# A nanobody against a YARHG domain-containing protein

The target is a YARHG domain-containing protein from Hyphomicrobiales, and the sequence used may cover just one domain. Its site is a largely helical surface, mixing nonpolar and charged side chains, flanked by loops.

Target sequence: MRSRNVLMLMGFLGAAGASLAMSAPAYAGVCSDLWVQRNAIYKANGYCFKTSKAINYFGNAGCLYDNAATMPMSGADKSRVLAIKKRERQLGCL

Starting nanobody: DVQLQESGGGLVQAGGSLRLSCAASGSLSDFIAVGWWRQAPGKEREFVARITIFGSTYLADSVKGRFTISIDSAENTLALQMNRLKPEDTAVYYCFALDKDLYWGQGTQVTVSS

Here is the predicted structure of the unmutated complex.
């Protein structure tokens, strides 16, 4: 799934953008940013990362929870994760 | 290197209140999460509460409704308000700050008598 308007990416914070014909670096940059945003929420909530990419980026110091599905999270944090995942799906990052 | 210093512990009767504070050498807003753990004699350290950089607060089920966690940004201090204390709350309370690494304070003793 691809957005056609980079300028409509402002709706990335709250709305889906239009399809884009994007160069690979720009596309990869947006997906990387969303990945960081989503996993920063997991890190803040004590998630124990499984992949070497996430462990290298965030570390596992002091982590509490091995299962993201059962990890205690506020309603606000759950909503943020869902919105980011929705955006990742729309852009083909997932 | 981050230095954390707890204060406000002491002896209190059951049903009473205490307020713990944690002062940090670096800005608390630079951490992805800050909060409190505790360790009772003979037990493993257990999570109590945290505030995330996103403004969300989390409390362990055992303290929900009784404890409140907050940051005073102007004073750069983390606080734990503990109300309706129970003997089971007796522990050394540790402040923590989390980024890629985990930093701990020295701990402050809280003792709740019956």
């Amino acid at each position: 799934m691809r957005s056609r308007n980079v300028l409509m990416l402002m709706g990335f914070l709250g709305a889906a953008g239009a399809s884009l014909a994007m160069s690979a670096p720009a596309y990869a940059g947006v997906c990387s940013d969303l990945w960081v945003q989503r996993n920063a929420i997991y890190k803040a909530n004590g998630y124990c990362f499984k992949t070497s990419k996430a462990i290298n980026y965030f570390g596992n110091a002091g982590c509490l929870y091995d299962n993201a599905a059962t990890m205690p999270m506020s309603g606000a944090d759950k909503s943020r994760v869902l919105a980011i995942k929705k955006r990742e799906r729309q852009l083909g990052c997932l | 290197d981050v230095q954390l210093q707890e204060s406000g512990g002491g002896l209190v009767q059951a049903g009473g209140s205490l307020r713990l504070s944690c002062a940090a050498s670096g800005s608390l807003s630079d951490f992805i999460a800050v909060g409190w753990w505790r360790q009772a004699p003979g037990k493993e350290r257990e999570f109590v509460a945290r505030i995330t950089i996103f403004g969300s607060t989390y409390l362990a089920d055992s303290v929900k409704g009784r404890f409140t966690i907050s940051i005073d940004s102007a004073e750069n201090t983390l606080a734990l308000q503990m109300n309706r204390l129970k003997p089971e709350d007796t522990a050394v309370y540790y402040c923590f700050a989390l980024d890629k690494d985990l930093y701990w304070g020295q701990g402050t003793q809280v003792t709740v008598s019956s």

Numbering is sequential along each chain, not by an antibody scheme. Every structure and reported effect comes from computer prediction rather than measurement. Each variant was built on the best design so far and compared with it, and changes always refer to the nanobody.

## CDR2 and the neighbouring loops

Phe54Trp/Lys100Arg increased predicted affinity and was kept. In CDR2, Phe54 had rested on target Ala40, Ile41 and Arg80. The larger tryptophan also reached target Ala44, though a backbone hydrogen bond to Arg80 disappeared. In CDR3, arginine, like lysine, bonded to the backbone of target Asn56 and lay against target Phe58. Either change could have contributed.

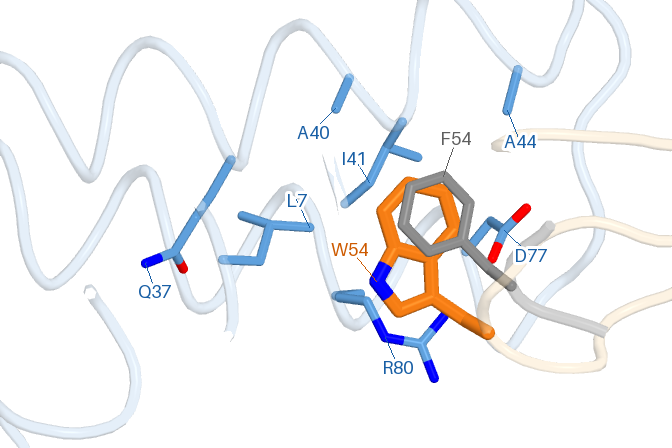
Phe54Trp beside target Ala40, Ile41, Ala44 and Arg80, with the old side chain gray, the new one orange and target residues blue. In every panel, a dashed line is a polar contact in that particular model; the discussion ignores those that don't recur across predictions.

Ser56Asp, in CDR2, sharply decreased predicted affinity and was dropped. Serine had hydrogen-bonded to target Asp77, whereas the variant had no reliable placement on the target. Aspartate cannot donate that bond and may have been repelled in this setting.

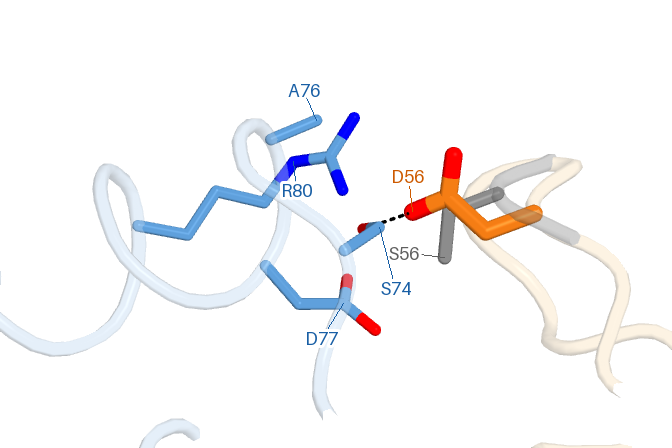
Ser56Asp near target Ser74, Asp77 and Arg80.

With Arg50Ile/Ile53Ser, both in CDR2, predicted affinity decreased greatly, and the pair was discarded. Arg50 had hydrogen-bonded to target Asn45 and the backbone of target Ala44, Asn45 and Pro72, while Ile53 had no consistent contact. No dependable complex emerged. Isoleucine's inability to make those bonds is a plausible cause, but neither change was tested alone.

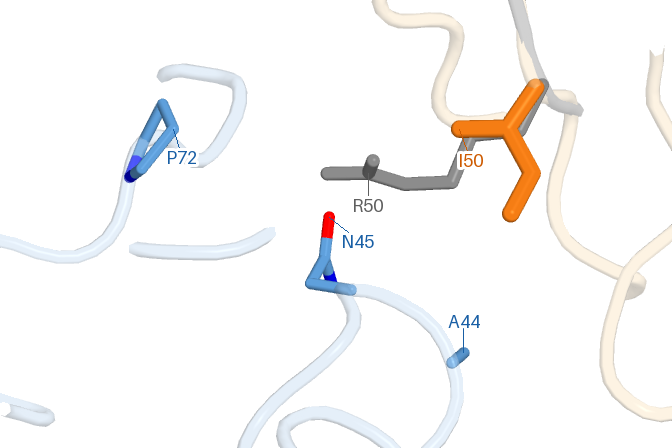
Arg50Ile, overlaid on the earlier design's pose, near target Ala44, Asn45 and Pro72.

Phe31Met/Thr52Met/Asp101Arg produced a large decrease in predicted affinity and was set aside. Phe31 in CDR1 had lacked a stable contact, Thr52 in CDR2 had rested on target Ala44, and Asp101 in CDR3 had grazed target Ala61. The variant's position was uncertain, leaving the cause unresolved.

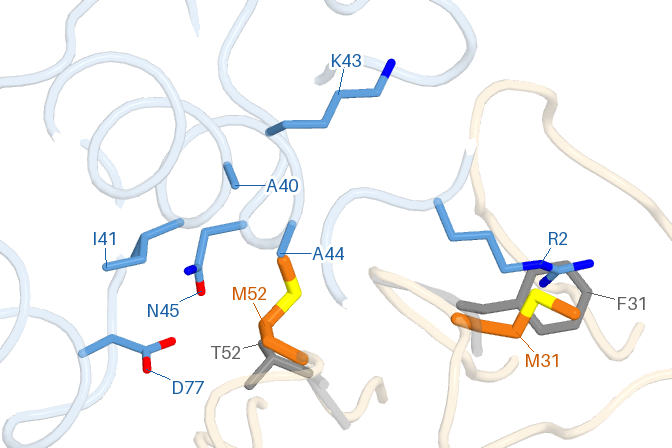
Thr52Met and Phe31Met, overlaid on the earlier design's pose, with target Ala40, Lys43 and Ala44.

## The surface around target Ala44

Predicted affinity increased with Ile32Leu in CDR1, which was carried forward. Isoleucine had touched target Ala40, Lys43 and Ala44. Leucine gave up Ala40, while nanobody Leu98 gained contact with Ala44. Moving the side-chain branch away from the backbone may have let the loops settle better against the helix.

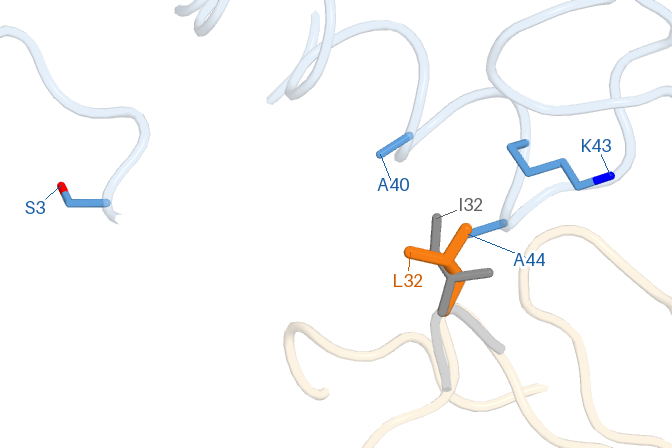
Ile32Leu beside target Ala40, Lys43 and Ala44.

Ala33Pro/Thr52His/Tyr58Phe decreased predicted affinity steeply and was not kept. Ala33 in CDR1 and Thr52 had both touched target Ala44, and Tyr58 in CDR2 had lain on target Pro72 and Met73. The variant could not be placed with confidence. Proline restricts the backbone and histidine adds a rigid ring, so either might have disturbed the fit.

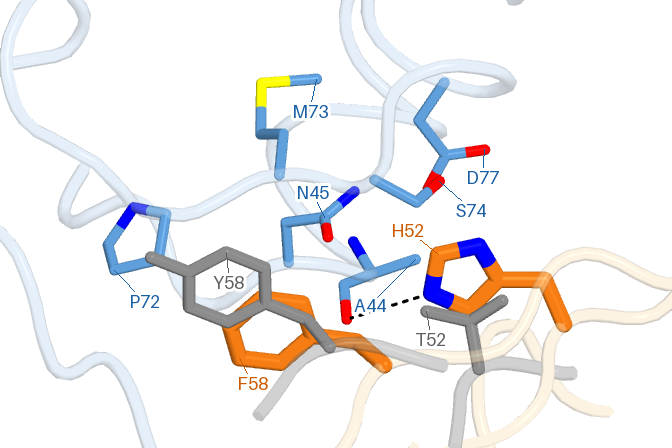
Thr52His and Tyr58Phe near target Ala44, Pro72 and Met73.

Ser56Asp, now alongside Leu32, again caused a large decrease in predicted affinity and was rejected. Serine's hydrogen bond to target Asp77 gave way to a close approach of like charges. A new salt bridge to target Arg80 apparently did not compensate here.

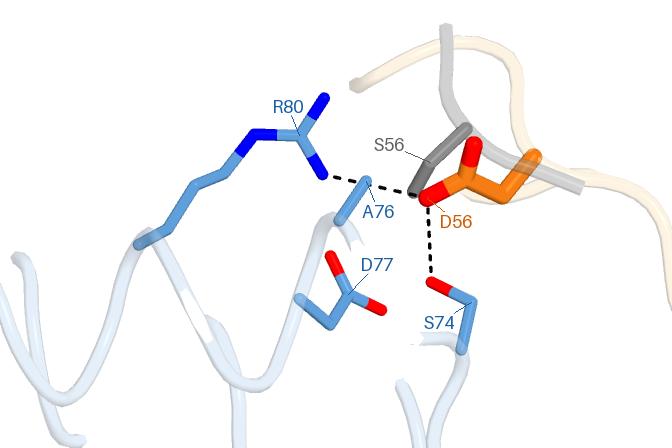
Ser56Asp with target Asp77 and Arg80.

Thr52Met alone strongly decreased predicted affinity, so threonine stayed. Threonine had rested on target Ala44, but with methionine no trustworthy arrangement was found. The longer side chain may have lacked room in this version of the interface.

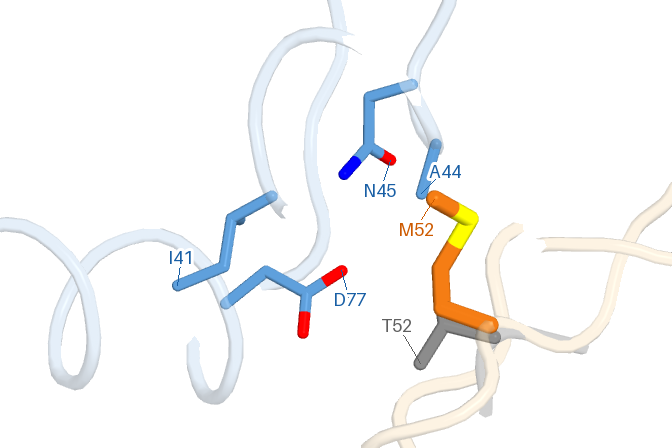
Thr52Met, overlaid on the earlier design's pose, near target Ile41, Ala44 and Asn45.

## The target's loops and the region around Asp77

Leu102Phe, in CDR3, decreased predicted affinity and was dropped. Leucine had contacted target Ala61 and Gly62, whereas phenylalanine touched only Gly62. A flat ring perhaps followed this loop less closely.

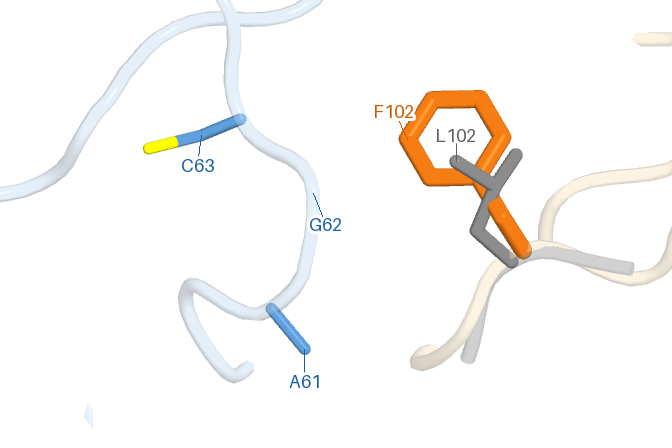
Leu102Phe beside target Ala61 and Gly62.

Tyr58Phe left predicted affinity about unchanged and was not adopted. Without the hydroxyl, the ring kept target Pro72 but lost Met73, and nanobody Leu98 lost target Ala44. The hydroxyl thus seemed dispensable, and this change alone was unlikely to explain the decrease with Ala33Pro/Thr52His/Tyr58Phe.

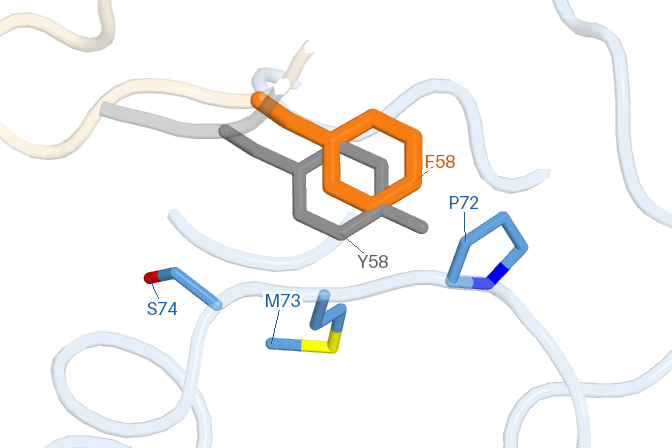
Tyr58Phe beside target Pro72, Met73 and Ser74.

Ser56Asp/Tyr58Leu/Asp101Arg increased predicted affinity and became the best design so far. Leu58 kept tyrosine's contacts with target Pro72 and Met73 and added Ser74. Asp56 hydrogen-bonded to target Ser74 instead of Asp77, whose like charge remained close. Arg101, like the aspartate before it, only brushed target Ala61.

Elsewhere, nanobody Arg50 gave up its bond to the backbone of target Pro72 and its packing on target Asn45, but formed a salt bridge with Asp77. Nanobody Trp54 also hydrogen-bonded to Asp77, and framework Trp37 reached target Tyr65. New partners for Asp77 may have made Asp56 tolerable, although no single change can be credited.

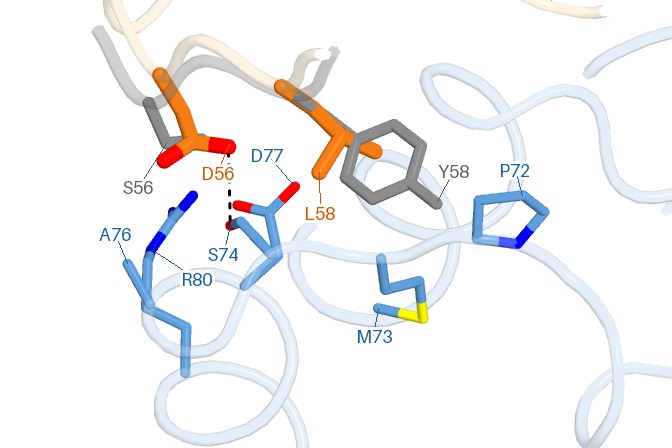
Tyr58Leu and Ser56Asp near target Pro72, Met73, Ser74 and Asp77.

## CDR3 and the target's backbone

Trp54Phe/Arg100Lys brought a large decrease in predicted affinity and was discarded. Phenylalanine kept target Ile41 and gained Ala40, but lost Ala44, Arg80 and the hydrogen bond to Asp77. Lysine retained the main-chain bond to target Lys43 and contact with target Phe58, and added Gly59. However, it lost arginine's bonds to the backbone of target Asn56 and Tyr57. Losses at either position could have mattered.

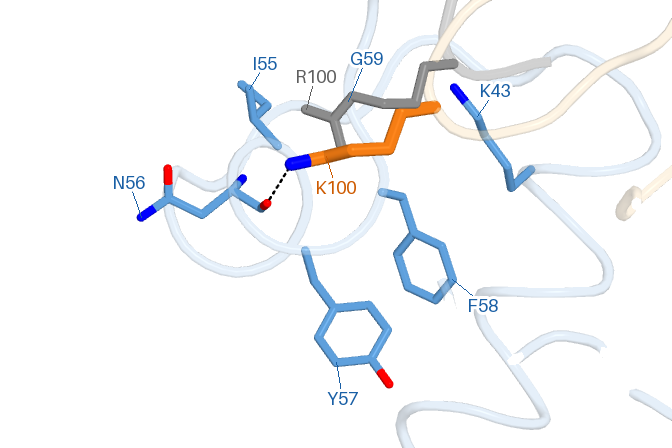
Arg100Lys near target Lys43, Asn56, Tyr57 and Phe58.

Predicted affinity also decreased sharply with Arg100Leu, so arginine remained. No reliable complex was obtained. Leucine's side chain cannot hydrogen-bond to the backbone of target Asn56 and Tyr57, which suggests that arginine's polar tip helped anchor CDR3.

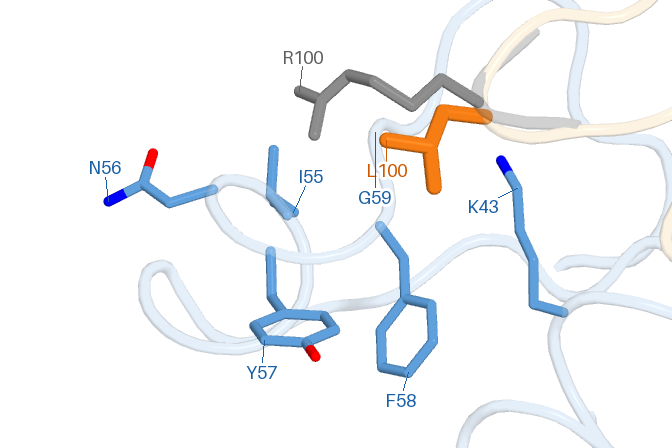
Arg100Leu, overlaid on the earlier design's pose, near target Asn56, Tyr57 and Phe58.

## CDR2 on the helix around target Ile41

Thr52Met, on the design now carrying Asp56, Leu58 and Arg101, increased predicted affinity and was kept. Threonine had only skimmed target Ala44 and Asp77, while methionine lay across target Ala40, Ile41 and Ala44.

The nanobody shifted as well. Its Leu32 moved from target Lys43 and Ala44 to Ala40, and its Ala33 left Ala44. Framework Trp37 and Phe47 gained target Gly62 and Asn45, respectively. The intervening changes had probably loosened the fit at position 52, allowing a long, flexible side chain to fill space previously unavailable.

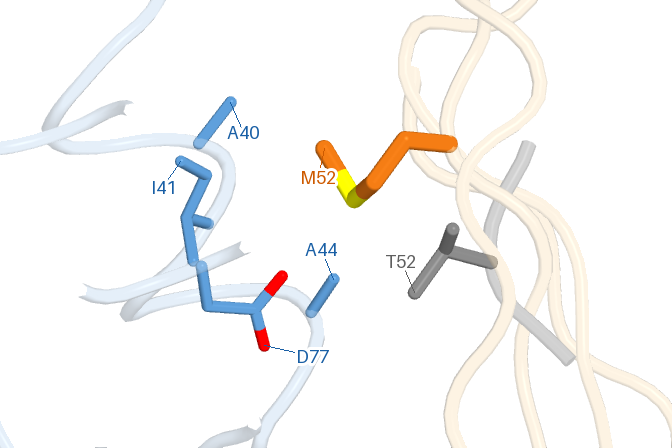
Thr52Met beside target Ala40, Ile41 and Ala44.

Trp54Asp greatly decreased predicted affinity and was rejected. Tryptophan had covered target Gln37, Ile41 and Arg80, whereas the variant had no well-defined position. Despite the nearby positive charge, a small acid was presumably a poor substitute for a broad ring.

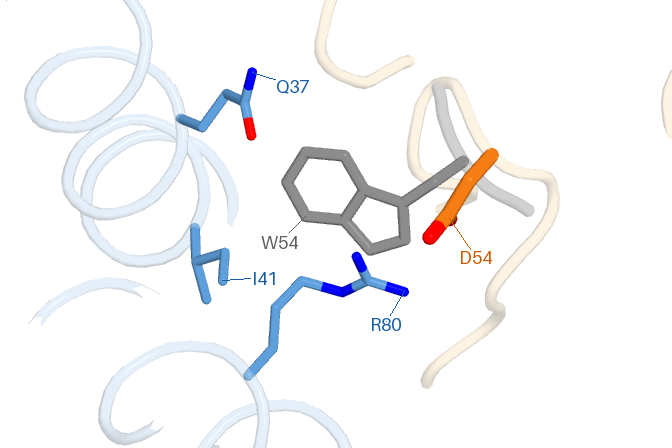
Trp54Asp, overlaid on the earlier design's pose, near target Gln37, Ile41 and Arg80.

Trp54Phe alone gave a large decrease in predicted affinity, and tryptophan stayed. Phenylalanine touched the same target residues, Gln37, Ile41 and Arg80, so local contacts do not explain the result. Nanobody Leu32 gained target Val36, but framework Trp37 lost target Gly62, and framework Phe47 lost target Asn45 and Tyr65. The larger ring may have helped orient the whole nanobody.

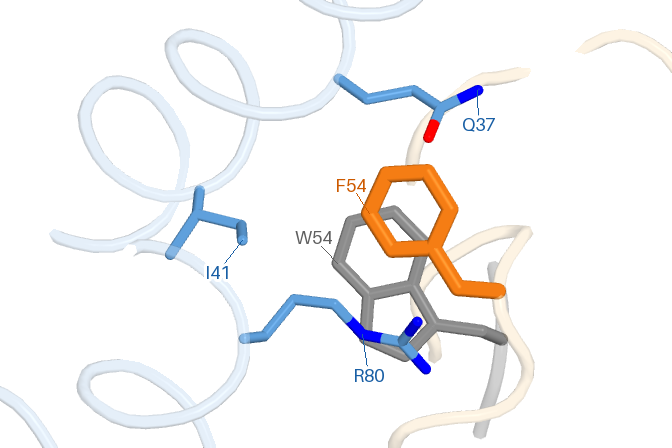
Trp54Phe beside target Gln37, Ile41 and Arg80.

## The whole interface

The best design overall carried Ile32Leu/Thr52Met/Phe54Trp/Ser56Asp/Tyr58Leu/Lys100Arg/Asp101Arg. Its predicted affinity was far above the starting design's, and its interface was modelled with confidence.

Final nanobody: DVQLQESGGGLVQAGGSLRLSCAASGSLSDFLAVGWWRQAPGKEREFVARIMIWGDTLLADSVKGRFTISIDSAENTLALQMNRLKPEDTAVYYCFALDRRLYWGQGTQVTVSS

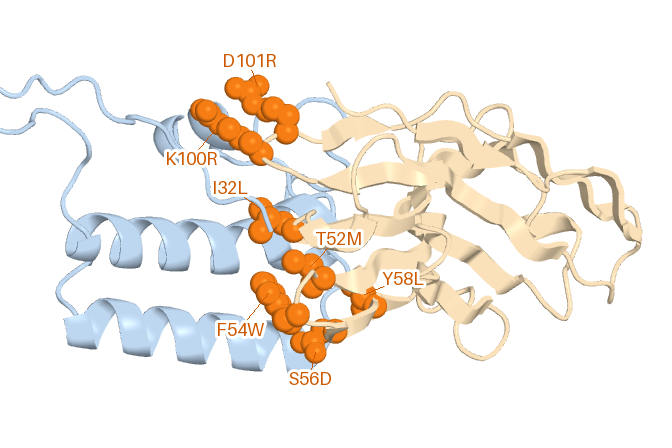
The final complex, with the target pale blue, the nanobody pale orange and side chains that differ from the start as orange spheres.

The predictions favor nonpolar cover over target Ala40, Ile41 and Ala44, supplied by nanobody Leu32, Met52 and Leu98. Beside them, position 54 favors tryptophan against target Gln37, Ile41 and Arg80. Nanobody Leu58 covers target Pro72 to Ser74, while framework Trp37 and Phe47 meet the target's loops.

Arginines provide the modelled polar anchors. Nanobody Arg50 bonds to target Asn45 and Asp77, and Arg100 to the backbone of target Asn56 and Tyr57. In the final arrangement, nanobody Arg101 also reaches that backbone, and nanobody Asp56 pairs with target Arg80 despite lying near Asp77.

The predictions argue against shrinking Trp54 or putting phenylalanine at 102, and against nonpolar replacements for Arg100 and probably Arg50. Asp56 and Met52 depend on context: Asp56 was favored only together with Leu58 and Arg101, and Met52 only once those were in place.